The target was the nicotinamide-nucleotide amidohydrolase PncC from Alphaproteobacteria, possibly a single domain of it: MFDTQLMGKAEEILSIGRERHLRIAAAESCTGGLIAALLTEIPGSSSVIGRSFVTYSNRAKREVLGVDVDILKEHGAVSEAVVRAMARNTFDMTTAHLTVAVSGIAGPGGGSDDKPVGTVHMATAMKDDVIHQCCQFGDIGRSAVRIATVHAATDMLLDRLKN

The starting binder was a nanobody (VHH): DVQLVESGGGVVQPGGSLRLSCVASGYPFGISAAGWYRQAPGKEREKVAHISILGLTIYADSAKGRFTISRDESKNTVYLQMNSLRPEDTAAYYCRALFLGSDDSYWGQGTLVTVSS

The predicted pose of the binder on its target:
């Protein structure tokens, strides 16, 4: 299902989480649950992964994660402001010690001059801070953008756990 | 017409408690998610508490441990229980709600809370 590189990253994430007794949650839009699927593919993942949210629509981001209507209207769902809110609110709503959120344009449609196909914002939240990253994967195909997002999100999670 | 009516504000001494209510009417379906906001004179409106459609809650750091948001779906009402009130909590408090089947949110008119001796 996932390649050896992603599986290795997932195993490392869960190993650190188990050792340090940390819980992790995801809030996913464009990936549709792929981050959670990767992490739960590893045996024993339930000691680290308790819950995750797939908030594929703006309504879901508002209703499930409490993302303010105002920032969705002003910045759009694929934006630093929204993905930071997704990560922060997921952290605040759950018992997770580390959360990751992703929101992007996998294509083939949905892009614009400002936010072309392949634009993905992501963020991680821990107790006192949120770290954001924007990736431009390009118009490389819908599935490829989604998998590239999973790669980048797992790299962000590892960086937070190792530093 | 959709209405959100807040009540329960007033003047209270430091350390006291108040329970705010926000009653929704005029929409054919119930509240899906809601929050309480406050605005002190000269300051921007800030979110104090939020309750999601799943019943999960978020609180501002200034409210954690002292305030509790809840709802009663049968009465189409959202509550904010405020304990251990401080002078810094003095503000106009506003309810904001999302309704099932609506893409927009609605604001109440506000209720004034004053914490002073």
């Amino acid at each position: 299902m996932f390649d050896t590189q992603l599986m290795g990253k997932a195993e490392e994430i869960l190993s650190i989480g188990r050792e340090r007794h940390l819980r992790i949650a995801a809030a996913e839009s464009c990936t549709g649950g792929l981050i959670a699927a990767l992490l739960t593919e590893i045996p024993g993942s339930s000691s680290v992964i308790g819950r995750s949210f797939v908030t594929y629509s703006n309504r879901a981001k508002r209703e499930v994660l409490g993302v303010d209507v105002d920032i969705l209207k002003e910045h759009g769902a694929v934006s630093e402001a929204v993905v930071r809110a997704m990560a922060r609110n997921t952290f605040d709503m759950t018992t997770a010690h580390l959360t990751v959120a992703v929101s992007g344009i996998a294509g083939p449609g949905g892009g614009s001059d400002d936010k072309p196909v392949g634009t993905v914002h992501m963020a991680t939240a821990m107790k006192d801070d949120v770290i954001h990253q924007c990736c431009q994967f390009g118009d490389i195909g819908r599935s490829a953008v989604r998998i590239a997002t999973v790669h980048a999100a797992t790299d962000m999670l590892l960086d937070r756990l190792k530093n | 017409d959709v209405q959100l009516v807040e009540s329960g504000g007033g003047v209270v001494q430091p350390g006291g408690s108040l329970r705010l209510s926000c009653v929704a009417s005029g929409y054919p379906f119930g509240i899906s998610a809601a929050g309480w906001y406050r605005q002190a004179p000269g300051k921007e409106r800030e979110k104090v508490a939020h309750i999601s459609i799943l019943g999960l809650t978020i609180y501002a750091d200034s409210a954690k441990g002292r305030f509790t948001i809840s709802r009663d779906e049968s009465k189409n009402t959202v509550y904010l229980q405020m304990n251990s009130l401080r002078p810094e909590d003095t503000a106009a408090y506003y309810c904001r709600a999302l309704f099932l089947g609506s893409d927009d949110s609605y604001w109440g008119q506000g209720t004034l809370v004053t914490v002073s001796s």

The site combined helical residues of the target, including R59, R62, E63, V64, N89, D92 and M93, with the loop residues F53, G66 and D68. The nanobody's CDR2 covered the hydrophobic part, around F53, V64 and M93, while CDR1 met E63 and CDR3 faced the charged side chains of R59, R62, D70 and K73. From the framework, Y37 and K47 both engaged target D68.

All structures and binding outcomes here are computational predictions, not experimental measurements. Numbering runs sequentially along each chain and follows no antibody scheme. Each round mutated the best design so far, called the reference.

Round 1 made D103Q in CDR3, which was expected to reduce affinity. The aspartate had formed a salt bridge with target R59, and its backbone had hydrogen-bonded to R62. The variant could not be placed reliably on the target, but glutamine has no charge to offer these arginines, a plausible reason for the loss.

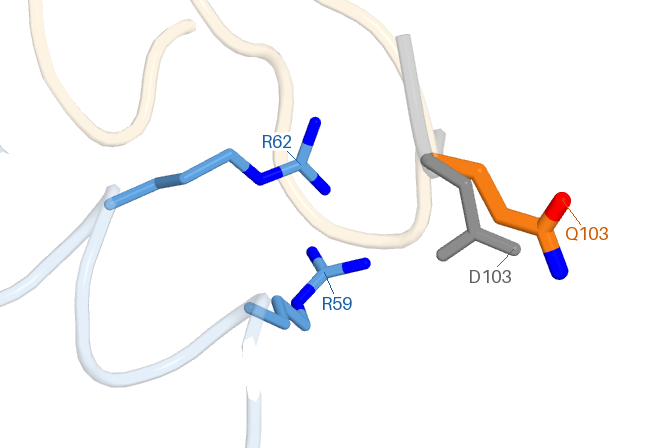
D103Q beside target R59 and R62, with the old side chain in gray, the new one in orange and target residues in blue. Throughout, dashed lines are the polar contacts of just the one model drawn; the discussion ignores those that don't recur across predictions.

In round 2, S32R/I58E/L98F made binding far less likely, by the model. Binder S32 had hydrogen-bonded to target E63, L98 had rested against R62 and E63, and I58 had lain across N89, D92 and M93. No dependable complex emerged. A glutamate near target D92 could be repelled, and the two larger side chains could crowd E63, but these effects could not be separated.

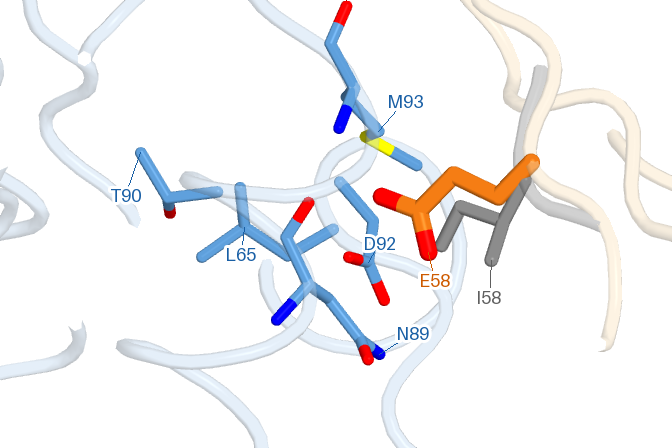
I58E, overlaid on the reference pose, with target L65, N89, T90, D92 and M93.

Round 3, L56M/D103Y/D104Y, was predicted to be strongly deleterious. In the reference, L56 touched target F53 and M93, while D103 and D104 paired with target R59 and K73. The variant's binding mode was uncertain. Removing both negative charges from this stretch of CDR3 was the obvious suspect, although the methionine may have contributed.

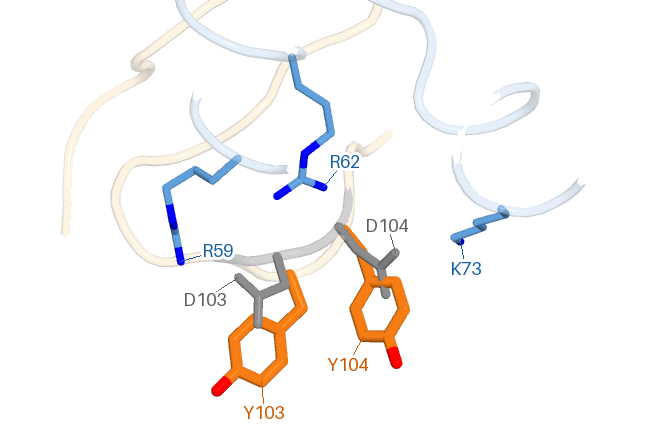
D103Y and D104Y, overlaid on the reference pose, with target R59, R62 and K73.

With S105V in round 4, the modelled interaction got weaker. This CDR3 serine had only grazed target V69, and valine gave no trustworthy pose to inspect. So little contact did not explain the result, though a branched, nonpolar residue may be ill suited to a spot close to target R62.

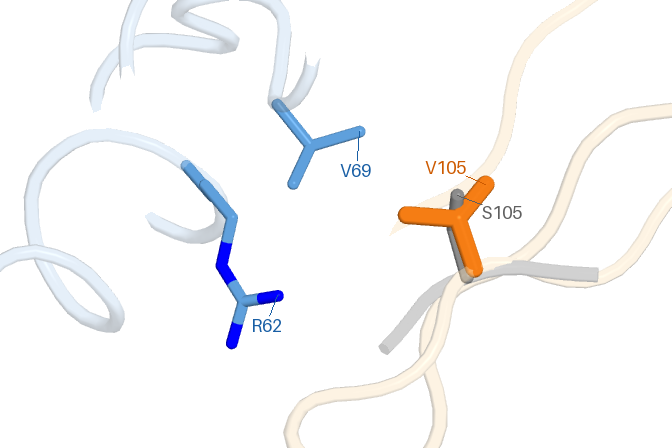
S105V with target R62 and V69.

Round 5 made H50F in CDR2, which was expected to enhance affinity and became the reference. Histidine and phenylalanine both lay against target G66, so no new partner accounted for the gain. Glycine leaves the backbone of that loop exposed, and a larger, less polar ring may simply have covered it better.

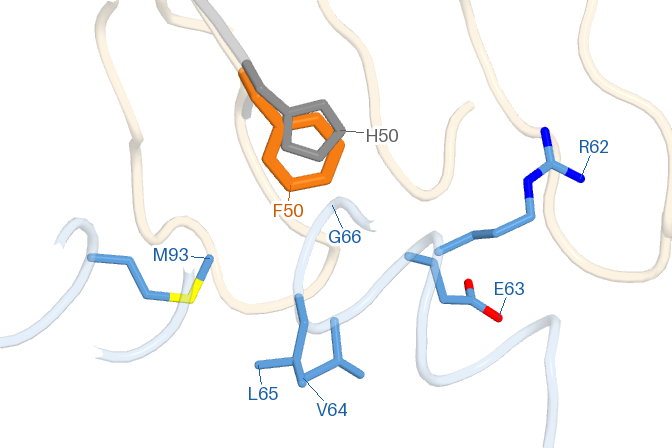
H50F with target R62, E63, V64, L65, G66 and M93.

L54P, in round 6, was predicted to reduce affinity sharply. The leucine had made a hydrophobic contact with target F53, and with proline the model found no convincing arrangement of the two proteins. Proline has a shorter reach and restricts the backbone, so it may have both given up that contact and distorted CDR2.

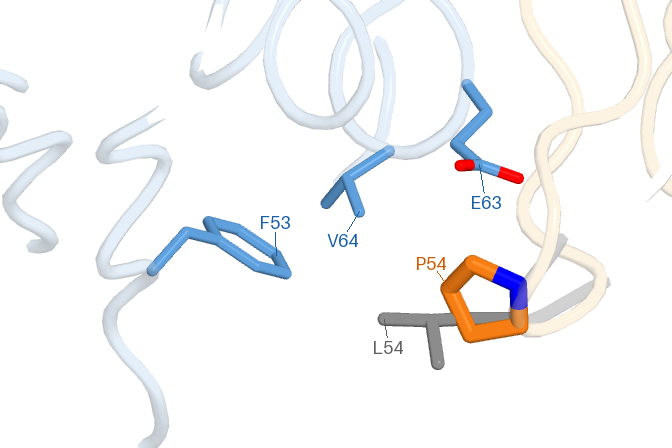
L54P, overlaid on the reference pose, with target F53, E63 and V64.

Round 7 combined S32H/F50I/I53L, and the modelled interaction became much weaker. All three positions had addressed one short target segment: S32 hydrogen-bonded to E63, F50 covered G66, and I53 touched E63 and V64 while making a backbone-to-backbone hydrogen bond with E63. The new contacts could not be established. The segment may demand a close fit of shapes, but no single mutation could be blamed.

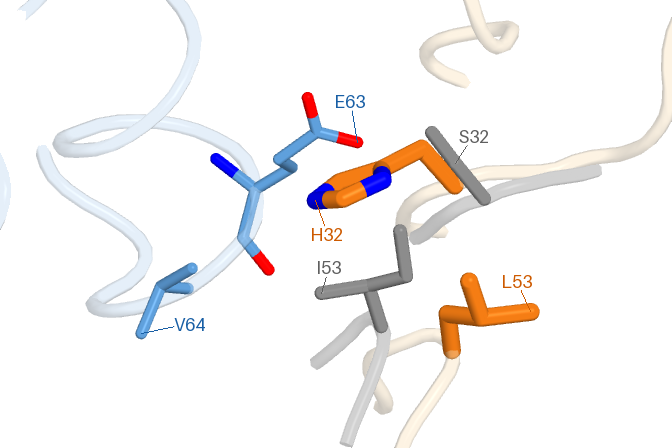
S32H and I53L, overlaid on the reference pose, with target E63 and V64.

In round 8, I58N left the nanobody less likely to bind, by the model. Asparagine kept the contacts with target D92 and M93 but lost N89, while binder F50 picked up M93. A polar amide was probably a poorer match than isoleucine for the surface around that methionine.

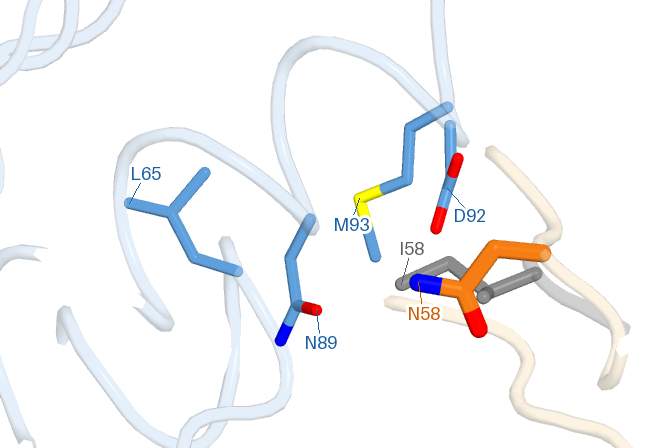
I58N with target L65, N89, D92 and M93.

For A33L/I58F/R96M in round 9, a large drop in affinity was predicted. Binder residue 33 moved its contact from target E63 to G66, and F58 retained only D92, giving up N89 and M93. Binder R96, which in this reference merely brushed target V69 and D70, became a methionine with no stable partner. Binder D61 also came close to the like-charged target D128. Together these changes suggested that the bulkier residues had shifted the nanobody on the site.

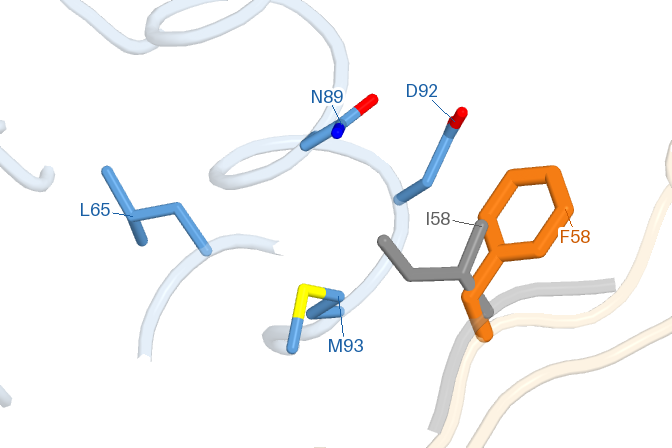
I58F with target L65, N89, D92 and M93.

Round 10 brought S32A/I53M/L56I, predicted to be highly deleterious. Alanine still touched target E63 but had no hydroxyl to hydrogen-bond with it. M53 kept the backbone bond to E63 and lost V64, whereas I56 preserved leucine's contacts with target F53 and M93. Elsewhere, binder Y37 lost its hydrogen bond to target D68. The cost may have come from several of these losses together.

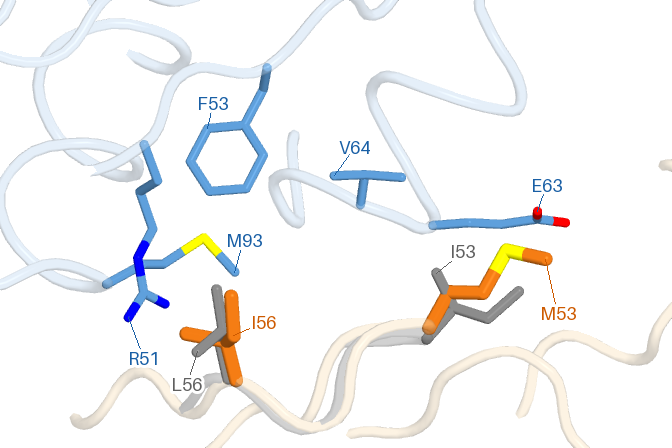
L56I and I53M with target R51, F53, E63, V64 and M93.

With F29L/F50H/S52N in round 11, the modelled interaction weakened. Binder residue 29 had no consistent target contact in either form, and H50 stayed against G66. N52 added a hydrogen bond to the backbone of target V64, but binder L54 came away from target F53. Undoing the favorable mutation of round 5 probably contributed, and the value of the asparagine itself remained open.

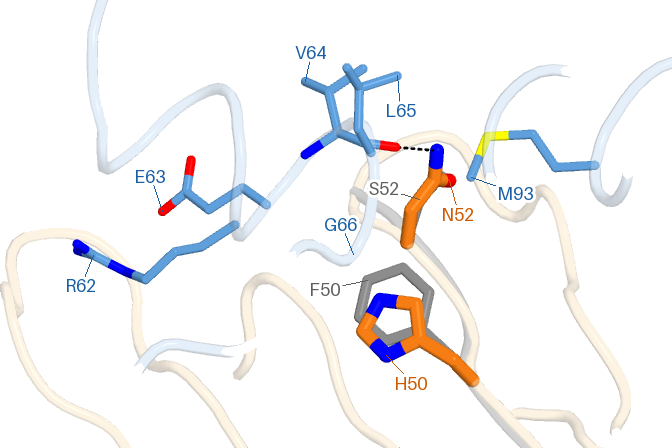
F50H and S52N with target R62, E63, V64, L65, G66 and M93.

Round 12 made D103Y alone, and it was expected to reduce affinity greatly. Tyrosine could not replace the salt bridge to target R59, and the variant had no well-defined pose. This mutation, also present in round 3, was therefore enough for a large predicted loss on its own. Taken with D103Q, it suggested that the position favored a small, acidic residue.

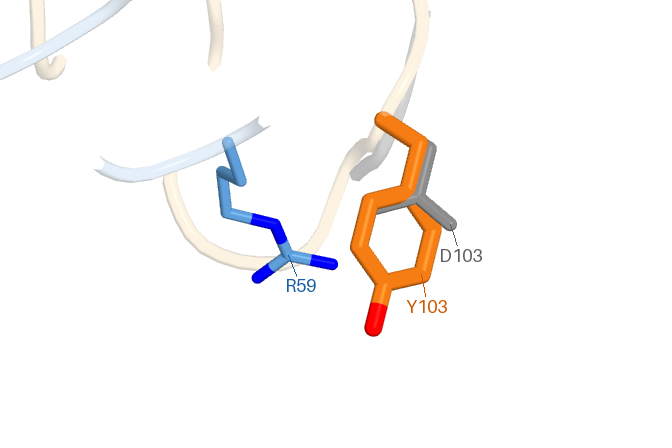
D103Y, overlaid on the reference pose, with target R59.

In round 13, S105D was predicted to be beneficial, and it joined H50F in the reference. Where serine had only skimmed target R62 and V69, aspartate formed a salt bridge with R62 and settled against V69. Since valine had been unfavorable here, the gain more likely came from complementary charge than from added size.

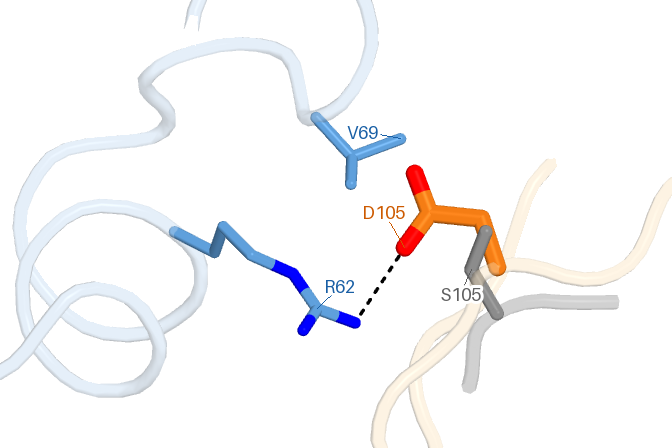
S105D with target R62 and V69.

Round 14, L56G/T57Y/G101D, made binding less likely, according to the model. Glycine surrendered leucine's packing against target F53 and M93, keeping only a faint contact with M93. Y57 remained marginal to D92 and M93, as did D101 to R59, with no salt bridge despite the opposite charges. New contacts from binder S52 to M93 and L54 to V64 did not compensate, and the missing leucine was the likeliest cause.

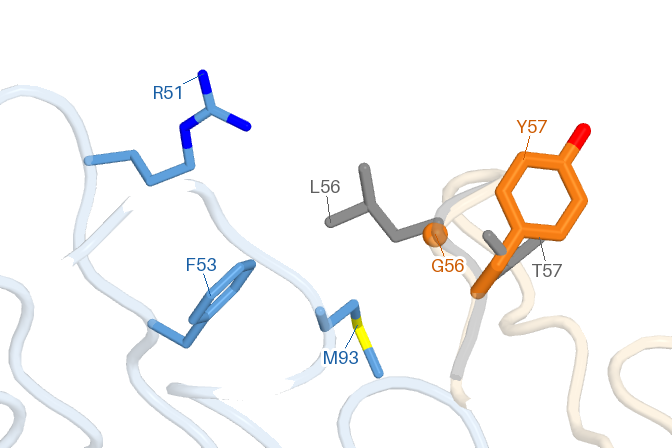
L56G and T57Y with target R51, F53 and M93.

With S52N/L54F/R96Y in round 15, the modelled interaction got stronger, and all three mutations were kept. N52 again hydrogen-bonded to the backbone of target V64, and F54 reached both target F53 and V64, where leucine had reached only F53. Binder I53 lost V64, while S32 gained a hydrogen bond to target R59. Y96 barely met R62 and gave up the salt bridges that R96 had made with D68 and D70 in this reference. A better fit of CDR2 may have outweighed that loss, but none of the three was tested alone.

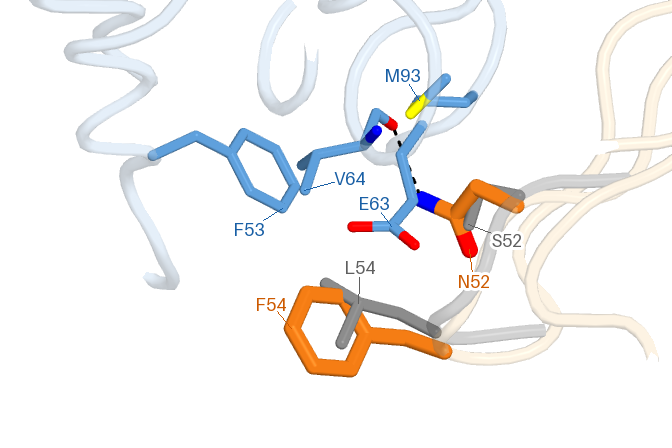
S52N and L54F with target F53, E63, V64 and M93.

The best design overall carried H50F/S52N/L54F/R96Y/S105D. It had a confidently modelled interface and was predicted to bind far better than the starting nanobody.

Its sequence was: DVQLVESGGGVVQPGGSLRLSCVASGYPFGISAAGWYRQAPGKEREKVAFINIFGLTIYADSAKGRFTISRDESKNTVYLQMNSLRPEDTAAYYCYALFLGSDDDYWGQGTLVTVSS

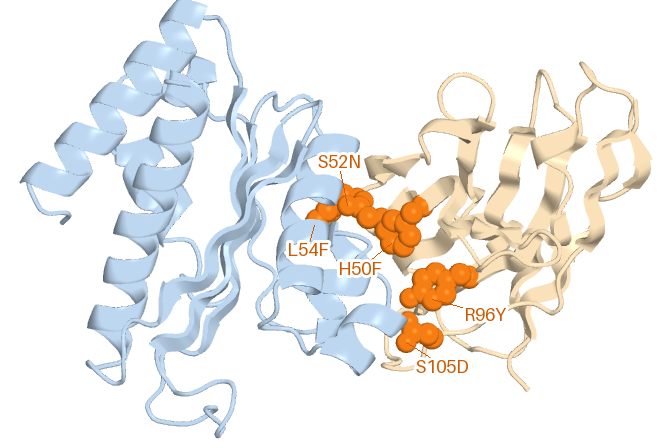
The whole final complex, with the target in pale blue, the binder in pale orange and the side chains that differ from the start as orange spheres.

Against this target, the predictions favored a largely hydrophobic CDR2: phenylalanine at 50 over target G66, leucine at 56 against F53 and M93, and isoleucine at 58 against N89 and M93. Phenylalanine at 54, spanning target F53 and V64, and asparagine at 52, bonded to the V64 backbone, were supported only as a set with R96Y. In CDR3 the model preferred aspartates at 103 and 105, near target R59 and R62. In the final complex D105 supplied the salt bridge, and D103 retained only its backbone bond to R62. The best design also preserved the hydrogen bonds from binder S32 and the I53 backbone to target E63, and the hold of framework Y37 and K47 on D68.

The predictions argued against neutral replacements for binder D103, valine at 105, proline at 54 and asparagine at 58. With less certainty, because the mutations came in groups, they also disfavored stripping the side chain from 56, placing a charged or aromatic residue at 58, and altering S32 or I53 where they met target E63.